The site on this putative RNA/thiamine triphosphatase from Brochothrix posed a problem of mixed chemistry. Nonpolar side chains from loops, a strand and a helix lay among charged residues and exposed backbone, so a binder had to cover greasy surface while leaving the neighbouring polar groups either paired or in water.

Target sequence: MKEQEIEFKNLLSKDEYDKLIQHFKSVPKKQITQTNIYLDTPDFKLKEKKCGLRIRTFASGNHELTLKTPLPVGLLETTDSLAPSETKDILAGASLPNKEVTATLKSLNIQPQEIVAFGELHTNRVEFPYASGLLVLDHSHYLNKEDYEIEFEVTDAIQGELEFQQILTQLDIQKRPTLNKVVRFYNTVKNQS

Starting minibinder, 88 residues: MTERERVFEELLRRRRAVAEAAKRSREELRAALRELIRFLEENLPYFDSIQIDGVMMMVNVNIEGLPGFEEERRRLKELYERAQAAEQ

Folding the sequences together gives this model.
């Protein structure tokens, strides 16, 4: 399945995360425990192309393989469902199964057989409707680090940006240029030397 | 094709060999794993610590719950530490 994703994101301090949880304490929320398994070629061709590839596993038992590719606005997400056995085989070193993601990789001149898993990141996610979109609060753990992040998933980039700025301003949250989770994971491994 | 590209193609081939050997027997798994480790030892300057960590992740899946791979784990951890030290 292919879908456009438009989102805004901002890293949070722990205090800012706690403020957001408190501010929205009475709002019904979906809680999700998930693991991201990051994949690329050994020489990181996807990272070079501003793409990202992951398997996401949920405590509910669902497994998803998602390739993110740049669009003029937002990202194109190509997602395939995986059986748990397919995820285990990929982690053990098997090639990706032939699906929509592998067809898209080939269009980028990347053979699916070049793809290997290189990292793992765990997230406790809380999400709920807010304004015109979906507000997402993430607490992530990877290696010896943790971080906090707010995301806002929208269908209209102009209205979404205004609404995102409004909640950051309302709660006095510092605006921060925010790298994707996979890039933060990558930087953490490289900087632990 | 560059030497670096040749080394990365060989890495992929040796990773697949471990996965295939794991399906056949513990003895073939150990042999394939030892060849992968030797290849990494001989070519360590081509690899950074994140690449070695990724190999360790794949290996851990293949040997999970199996006794008798302590030396292979030790050799991989040493490679990871050497790659980290070289990045300082």
């Amino acid at each position: 399945m292919k879908e456009q994703e438009i989102e805004f994101k901002n890293l949070l301090s722990k205090d800012e995360y706690d403020k957001l949880i408190q501010h929205f304490k009475s709002v019904p929320k979906k809680q999700i425990t998930q693991t991201n398994i990051y994949l690329d070629t050994p020489d990181f061709k996807l990272k070079e192309k501003k793409c990202g590839l992951r398997i996401r596993t949920f405590a509910s038992g669902n497994h998803e393989l998602t390739l993110k590719t740049p669009l003029p606005v937002g990202l194109l997400e190509t997602t395939d469902s995986l059986a748990p056995s397919e995820t285990k085989d990929i982690l053990a070193g098997a090639s990706l199964p032939n699906k929509e993601v592998t067809a898209t990789l080939k269009s980028l001149n990347i053979q699916p057989q070049e793809i290997v898993a290189f990292g793992e990141l765990h997230t406790n996610r809380v999400e709920f409707p807010y304004a015109s979109g979906l507000l997402v609060l993430d607490h992530s753990h990877y290696l010896n680090k943790e971080d906090y992040e707010i995301e806002f998933e929208v269908t209209d980039a102009i209205q979404g940006e205004l609404e995102f700025q409004q909640i950051l301003t309302q709660l006095d949250i510092q605006k921060r240029p925010t790298l994707n989770k996979v890039v933060r994971f990558y930087n953490t491994v490289k900087n632990q030397s | 094709m560059t030497e670096r590209e040749r080394v990365f193609e060989e890495l992929l081939r040796r990773r697949r060999a471990v996965a295939e050997a794991a399906k056949r027997s513990r003895e073939e798994l150990r042999a394939a794993l030892r060849e992968l480790i030797r290849f990494l030892e001989e070519n360590l300057p081509y690899f950074d610590s994140i690449q070695i960590d990724g190999v360790m992740m794949m290996v851990n899946v293949n040997i999970e719950g199996l006794p008798g791979f302590e030396e292979e784990r030790r050799r991989l951890k040493e490679l990871y530490e050497r790659a980290q030290a070289a990045e300082q």

The binder met the target mainly through two helices. Its helix 1 ran past target P42, D43, E114, V116 and G93, while its helix 3 reached from target F44 and Y186 across the A117 to G119 strand to L91 and A92. All structures and effects on binding described here were computed by a structure prediction model, and none was measured at the bench.

## Mutant 1: R15L

Binder R15, in helix 1, lay against V116 on the target's strand. With leucine in its place, the mutant was predicted to bind far more weakly than the starting design.

The model could no longer place the binder reliably, so there were no new contacts to examine. Leucine is ordinarily a good partner for valine, which suggested that arginine supplied something more, perhaps its reach or a polar tip suited to the nearby backbone. R15 was retained.

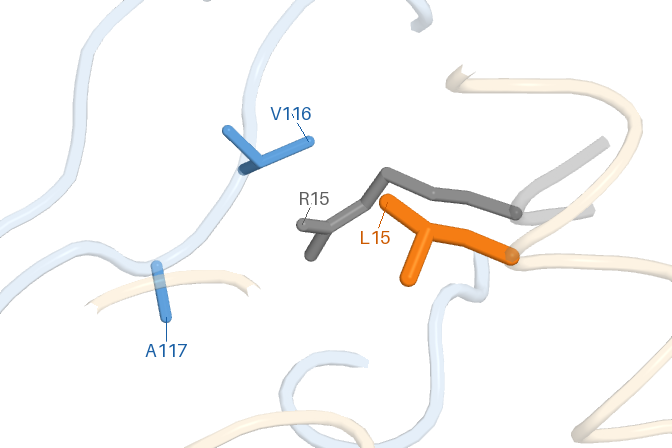
The R15L mutation beside target V116 and A117, with the old side chain in gray, the new one in orange and target residues in blue. In every panel, a dashed line is a polar contact in that particular model; some don't hold up in repeat predictions, and the text doesn't count them.

## Mutant 2: M58L

In binder helix 3, M58 rested on target A92, and the mutation exchanged its flexible chain for a branched one of similar size. The mutant ranked worse than the starting design and was set aside.

L58 still touched target A92, so the contacts did not explain the loss. Unbranched methionine may simply have fitted more closely around the small alanine.

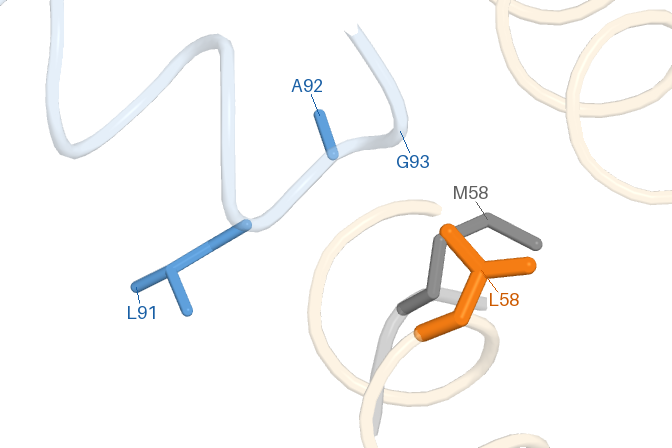
The M58L mutation with target L91, A92 and G93.

## Mutant 3: N62H

One turn further along helix 3, binder N62 touched target A92 and formed a hydrogen bond to its backbone. Histidine at this position came out behind in the prediction, and N62 stayed.

H62 kept both interactions, but binder A19 in helix 1 lost its contact with target G93. The bulkier ring may have preserved the local hydrogen bond at the cost of nudging the neighbouring helix away.

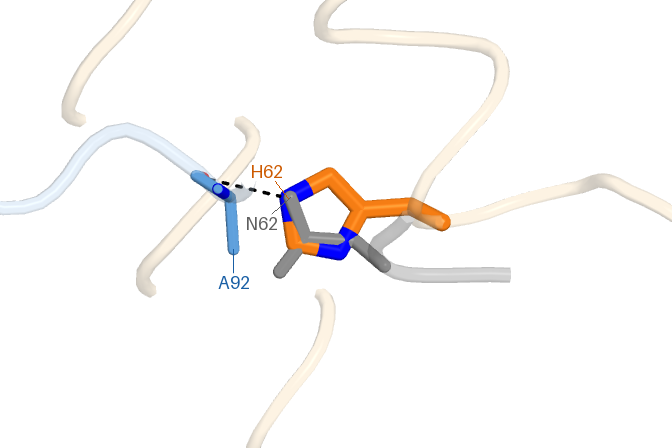
The N62H mutation next to target A92.

## Mutant 4: L12V

Binder L12, in helix 1, sat against target P42 and E114. Shortening it to valine gave a mutant that was predicted to bind more tightly than the starting design.

V12 held on to both partners and added target V116. Further along the helix, binder R15 gained a hydrogen bond to the backbone of target A117, while binder R16 met target S95 and bonded to the backbone of target Q113. The smaller side chain probably let helix 1 settle closer, bringing the arginines within reach of the target's main chain. L12V was carried forward.

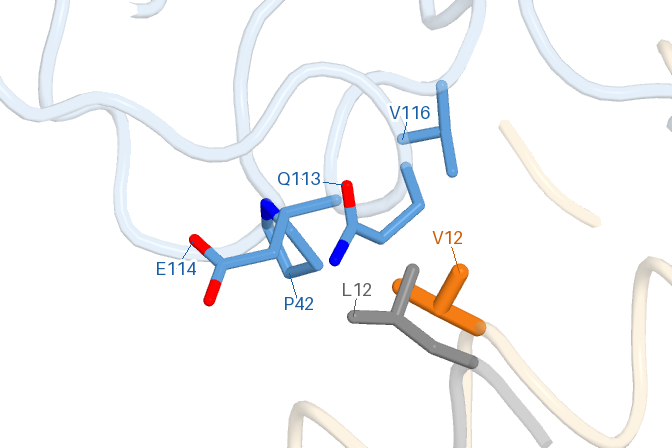
The L12V mutation among target P42, Q113, E114 and V116.

## Mutant 5: E9D

Binder E9, also in helix 1, placed its negative charge near that of target E114. Aspartate, which carries the same charge on a shorter chain, ranked far worse than the best design so far.

D9 remained close to target E114, and the contacts offered no explanation for so large a drop. Aspartate favors helices less than glutamate does, and it may also have had less freedom to turn away from the like charge. E9 was kept.

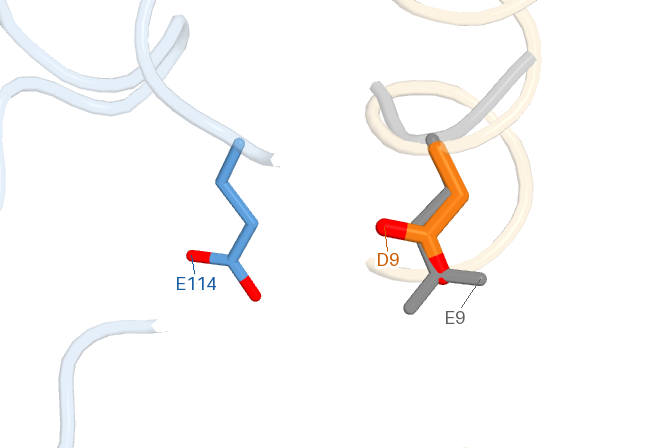
The E9D mutation near target E114.

## Mutant 6: I50S

Binder I50, early in helix 3, was nestled among target F44, Y186, V189 and K190. When it became a small, polar serine, the mutant fell far behind the best design so far in the prediction and was dropped.

No dependable binding arrangement emerged. The target's aromatic rings, valine and lysine stem formed a largely nonpolar pocket, which serine probably left underfilled.

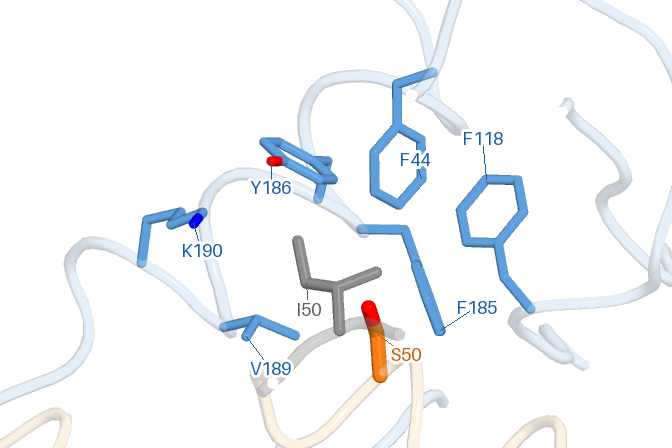
The I50S mutation with target F44, F118, F185, Y186, V189 and K190.

## Mutant 7: L11A

L11 in binder helix 1 leaned on the ring of target P42. Trimming it to alanine left the binder predicted to bind much more weakly than the best design so far.

Its position on the target became uncertain. A methyl group was probably too short to cover the proline, so the benefit of a smaller residue at neighbouring position 12 did not extend here. Leucine remained at position 11.

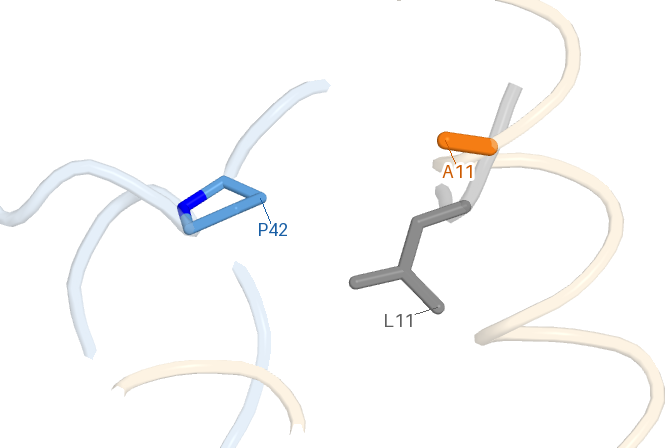
The L11A mutation beside target P42.

## Mutant 8: I50W

This mutation put tryptophan where binder I50 had contacted target F44, Y186, V189 and K190. Against the best design so far, it ranked far worse and was discarded.

The model did not settle on a trustworthy complex. Tryptophan offered ample nonpolar surface, but its rigid double ring was probably too large for the pocket. Taken with I50S, this pointed to a need for the appropriate size as well as hydrophobicity.

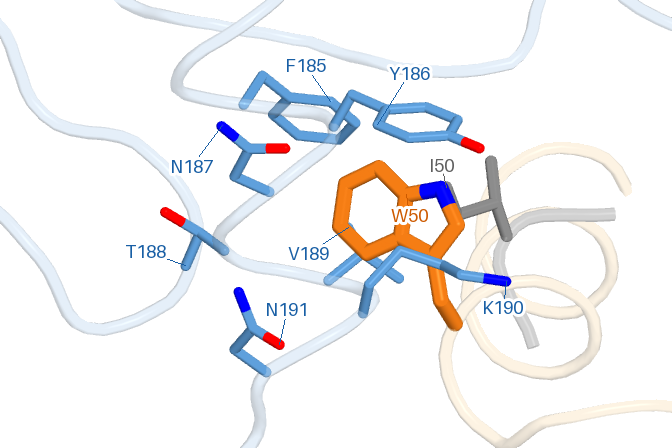
The I50W mutant laid onto the earlier design's pose, with target residues F185 through N191.

## Mutant 9: A19L

Binder A19, in helix 1, lay against G93 in a target loop. Enlarging it to leucine put the mutant far behind the best design so far in the prediction.

The binder could not be positioned with confidence. Because glycine has no side chain, A19 had faced the target's backbone directly, and leucine likely found too little room there. The alanine was kept.

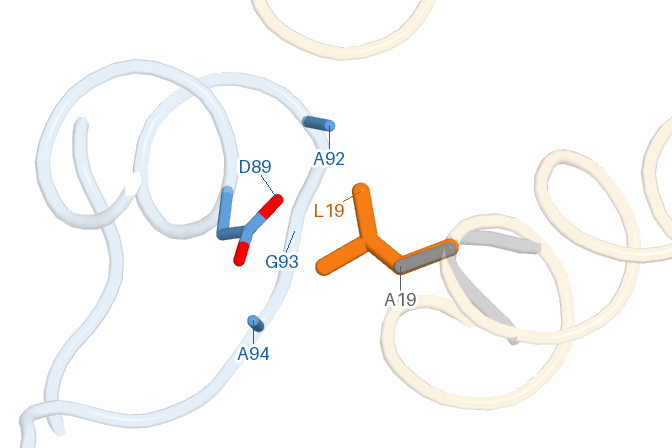
The A19L mutant laid onto the earlier design's pose, with target D89, A92, G93 and A94.

## Mutant 10: I50Q

Glutamine, fairly close to isoleucine in volume, replaced binder I50 amid target F44, Y186, V189 and K190. The mutant was predicted to bind far more weakly than the best design so far, which still carried L12V alone.

Again the modelled complex was unreliable. Burying an amide among nonpolar groups probably cost hydrogen bonds to water that the pocket could not replace. Serine, tryptophan and glutamine together suggested that this position needed a medium-sized nonpolar side chain.

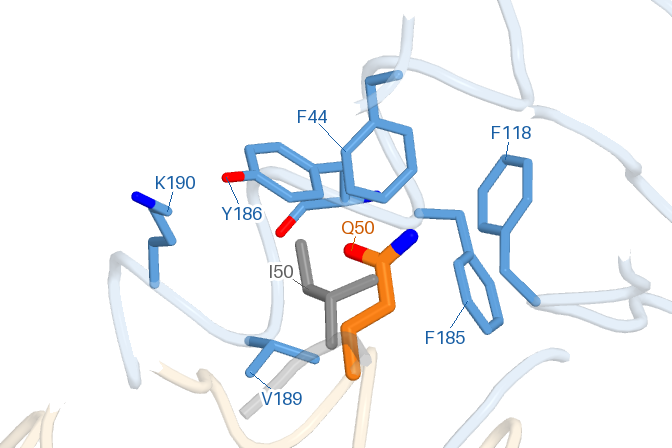
The I50Q mutation with target F44, F118, F185, Y186, V189 and K190.

## Mutant 11: D53R

Binder D53, in helix 3, only grazed a nonpolar patch made of target F118, L143, F185 and V189. Arginine, longer and opposite in charge, came out ahead of the best design so far in the prediction.

R53 lay against target L143. Binder I50 also gained contact with target F118, and binder R16 formed a hydrogen bond to target S95. No salt bridge appeared, so the likely benefit was exchanging a short carboxylate near greasy surface for a side chain with a hydrocarbon stem. The best design so far became L12V+D53R.

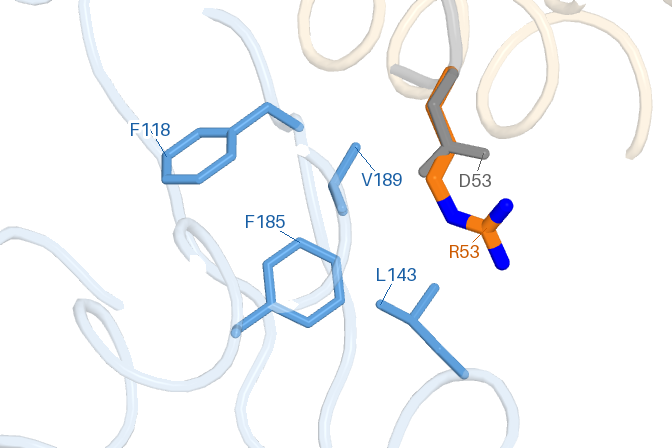
The D53R mutation facing target F118, L143, F185 and V189.

## Mutant 12: D48E

D48, in the binder loop before helix 3, touched target K190 and formed a salt bridge with it. Lengthening it to glutamate left the ranking about level with L12V+D53R.

E48 formed a hydrogen bond to target Y186 instead. Binder I50 gained target F185 and binder Q51 gained target F44, while target K190 lost its contact with binder I50 and its salt bridge with binder E87. The gains and losses apparently cancelled, and D48 was retained.

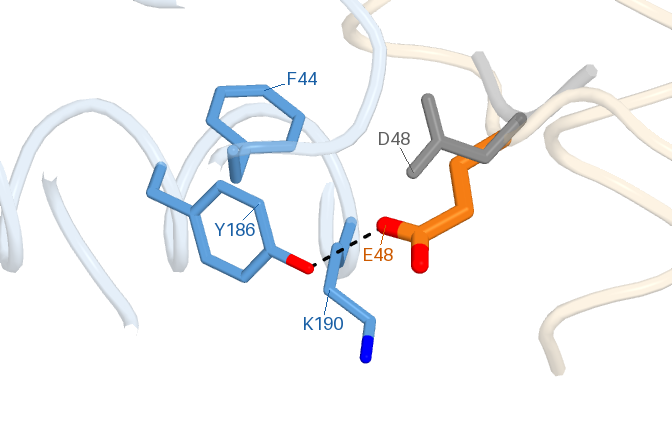
The D48E mutation with target F44, Y186 and K190.

## Mutant 13: R53L

Binder R53, resting on target L143, was changed to an uncharged leucine. This mutant was predicted to bind about as tightly as the best design so far.

L53 contacted target F185 and V189 instead, and binder I50 traded target K190 for F185. Since leucine matched arginine, positive charge was probably not the source of the earlier gain. Both residues removed the aspartate and offered hydrocarbon to the patch. R53 stayed in place.

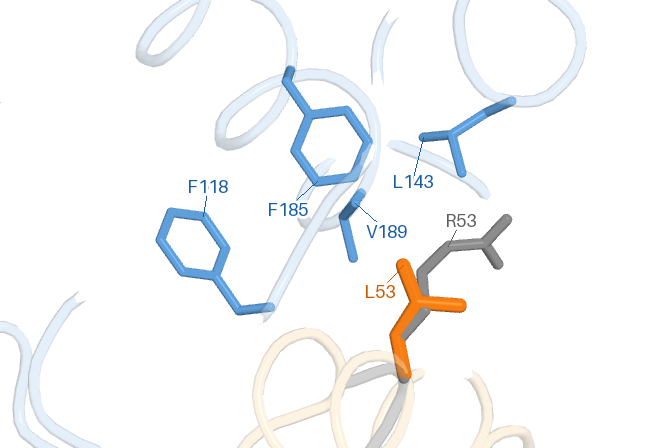
The R53L mutation facing target F118, L143, F185 and V189.

## Mutant 14: Q84A

Binder Q84, in helix 4, touched Q192 near the end of the target chain. Cut back to alanine, it came out neither ahead of nor behind the best design so far in the prediction.

A84 touched the adjacent target S193. This terminal stretch was probably adaptable enough that the identity of its partner mattered little. The mutation was not carried forward.

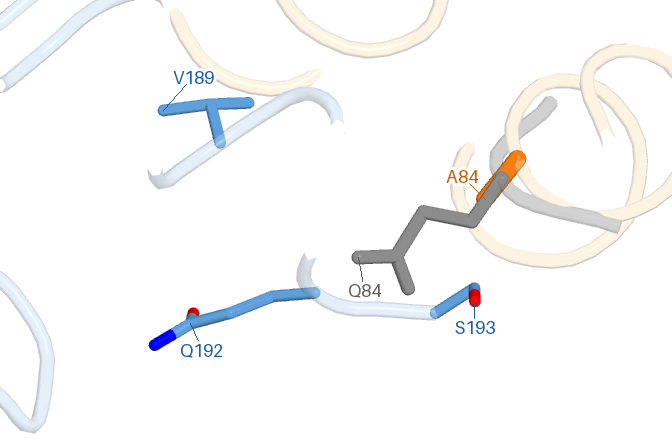
The Q84A mutation near target V189, Q192 and S193.

## Mutant 15: E87W

Near the end of binder helix 4, E87 lay against target K190 and formed a salt bridge with it. With tryptophan substituted, the mutant ranked better than L12V+D53R, and the mutation was kept.

W87 made no consistent contact with the target, the salt bridge was gone, and binder I50 also lost touch with target K190. These changes did not explain the gain. An effect on the binder's own helix or overall charge was possible, but there was no sign of a new aromatic anchor.

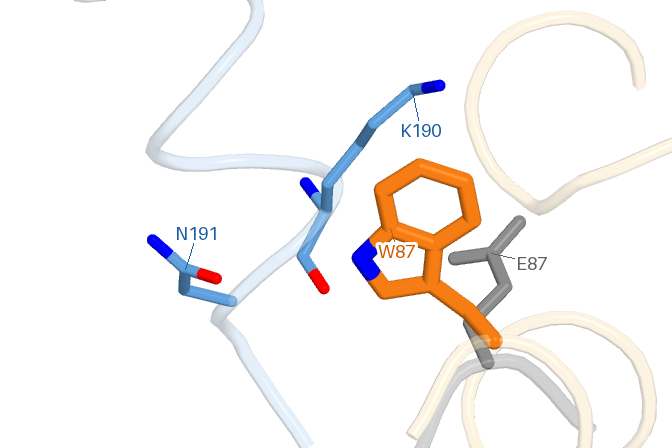
The E87W mutation with target K190 and N191.

## The resulting design

The best design overall was L12V+D53R+E87W. It ranked far better than the starting design, and its interface was predicted with confidence.

Final sequence: MTERERVFEELVRRRRAVAEAAKRSREELRAALRELIRFLEENLPYFDSIQIRGVMMMVNVNIEGLPGFEEERRRLKELYERAQAAWQ

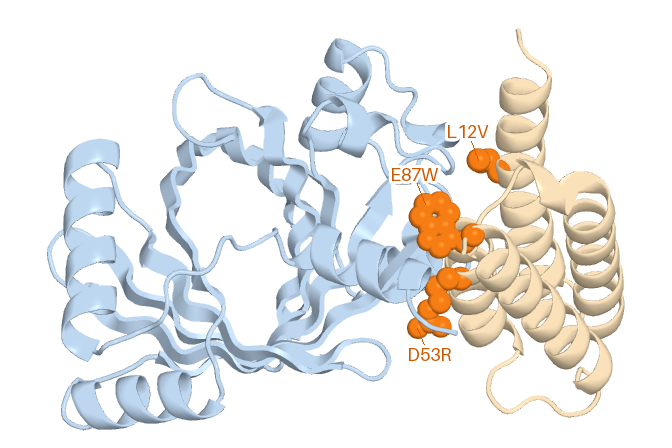
The whole final complex, with the target in pale blue, the binder in pale orange and the side chains of L12V+D53R+E87W as orange spheres.

## What this target wants from a binder

Along binder helix 1, the predictions favored a close fit: F8 and L11 over target P42, a compact valine at 12, and a small alanine at 19 opposite target G93. Binder R15 and R16 supplied long side chains that bonded to target backbone, R15 at A117 and R16 at G93, Q113 and I115. Glutamate was preferred to aspartate at binder position 9.

Along binder helix 3, they favored a medium-sized nonpolar residue at 50, where isoleucine sat among target F44, F118, Y186 and V189. Binder position 53 was suited by a hydrocarbon-rich side chain, either arginine or leucine. Near target A92, flexible methionine was preferred at binder position 58 and a compact, hydrogen-bonding asparagine at 62. Binder Q51, M57 and V61 also lined the interface, although they, like F8 and R16, were never varied.

The binder's edge was more permissive, tolerating the changes at 48 and 84 and needing no salt bridge from 87. The predictions argued against shortening binder L11 or R15, adding bulk at 19, leaving aspartate at 53 beside the nonpolar patch, and putting a polar or oversized side chain at 50.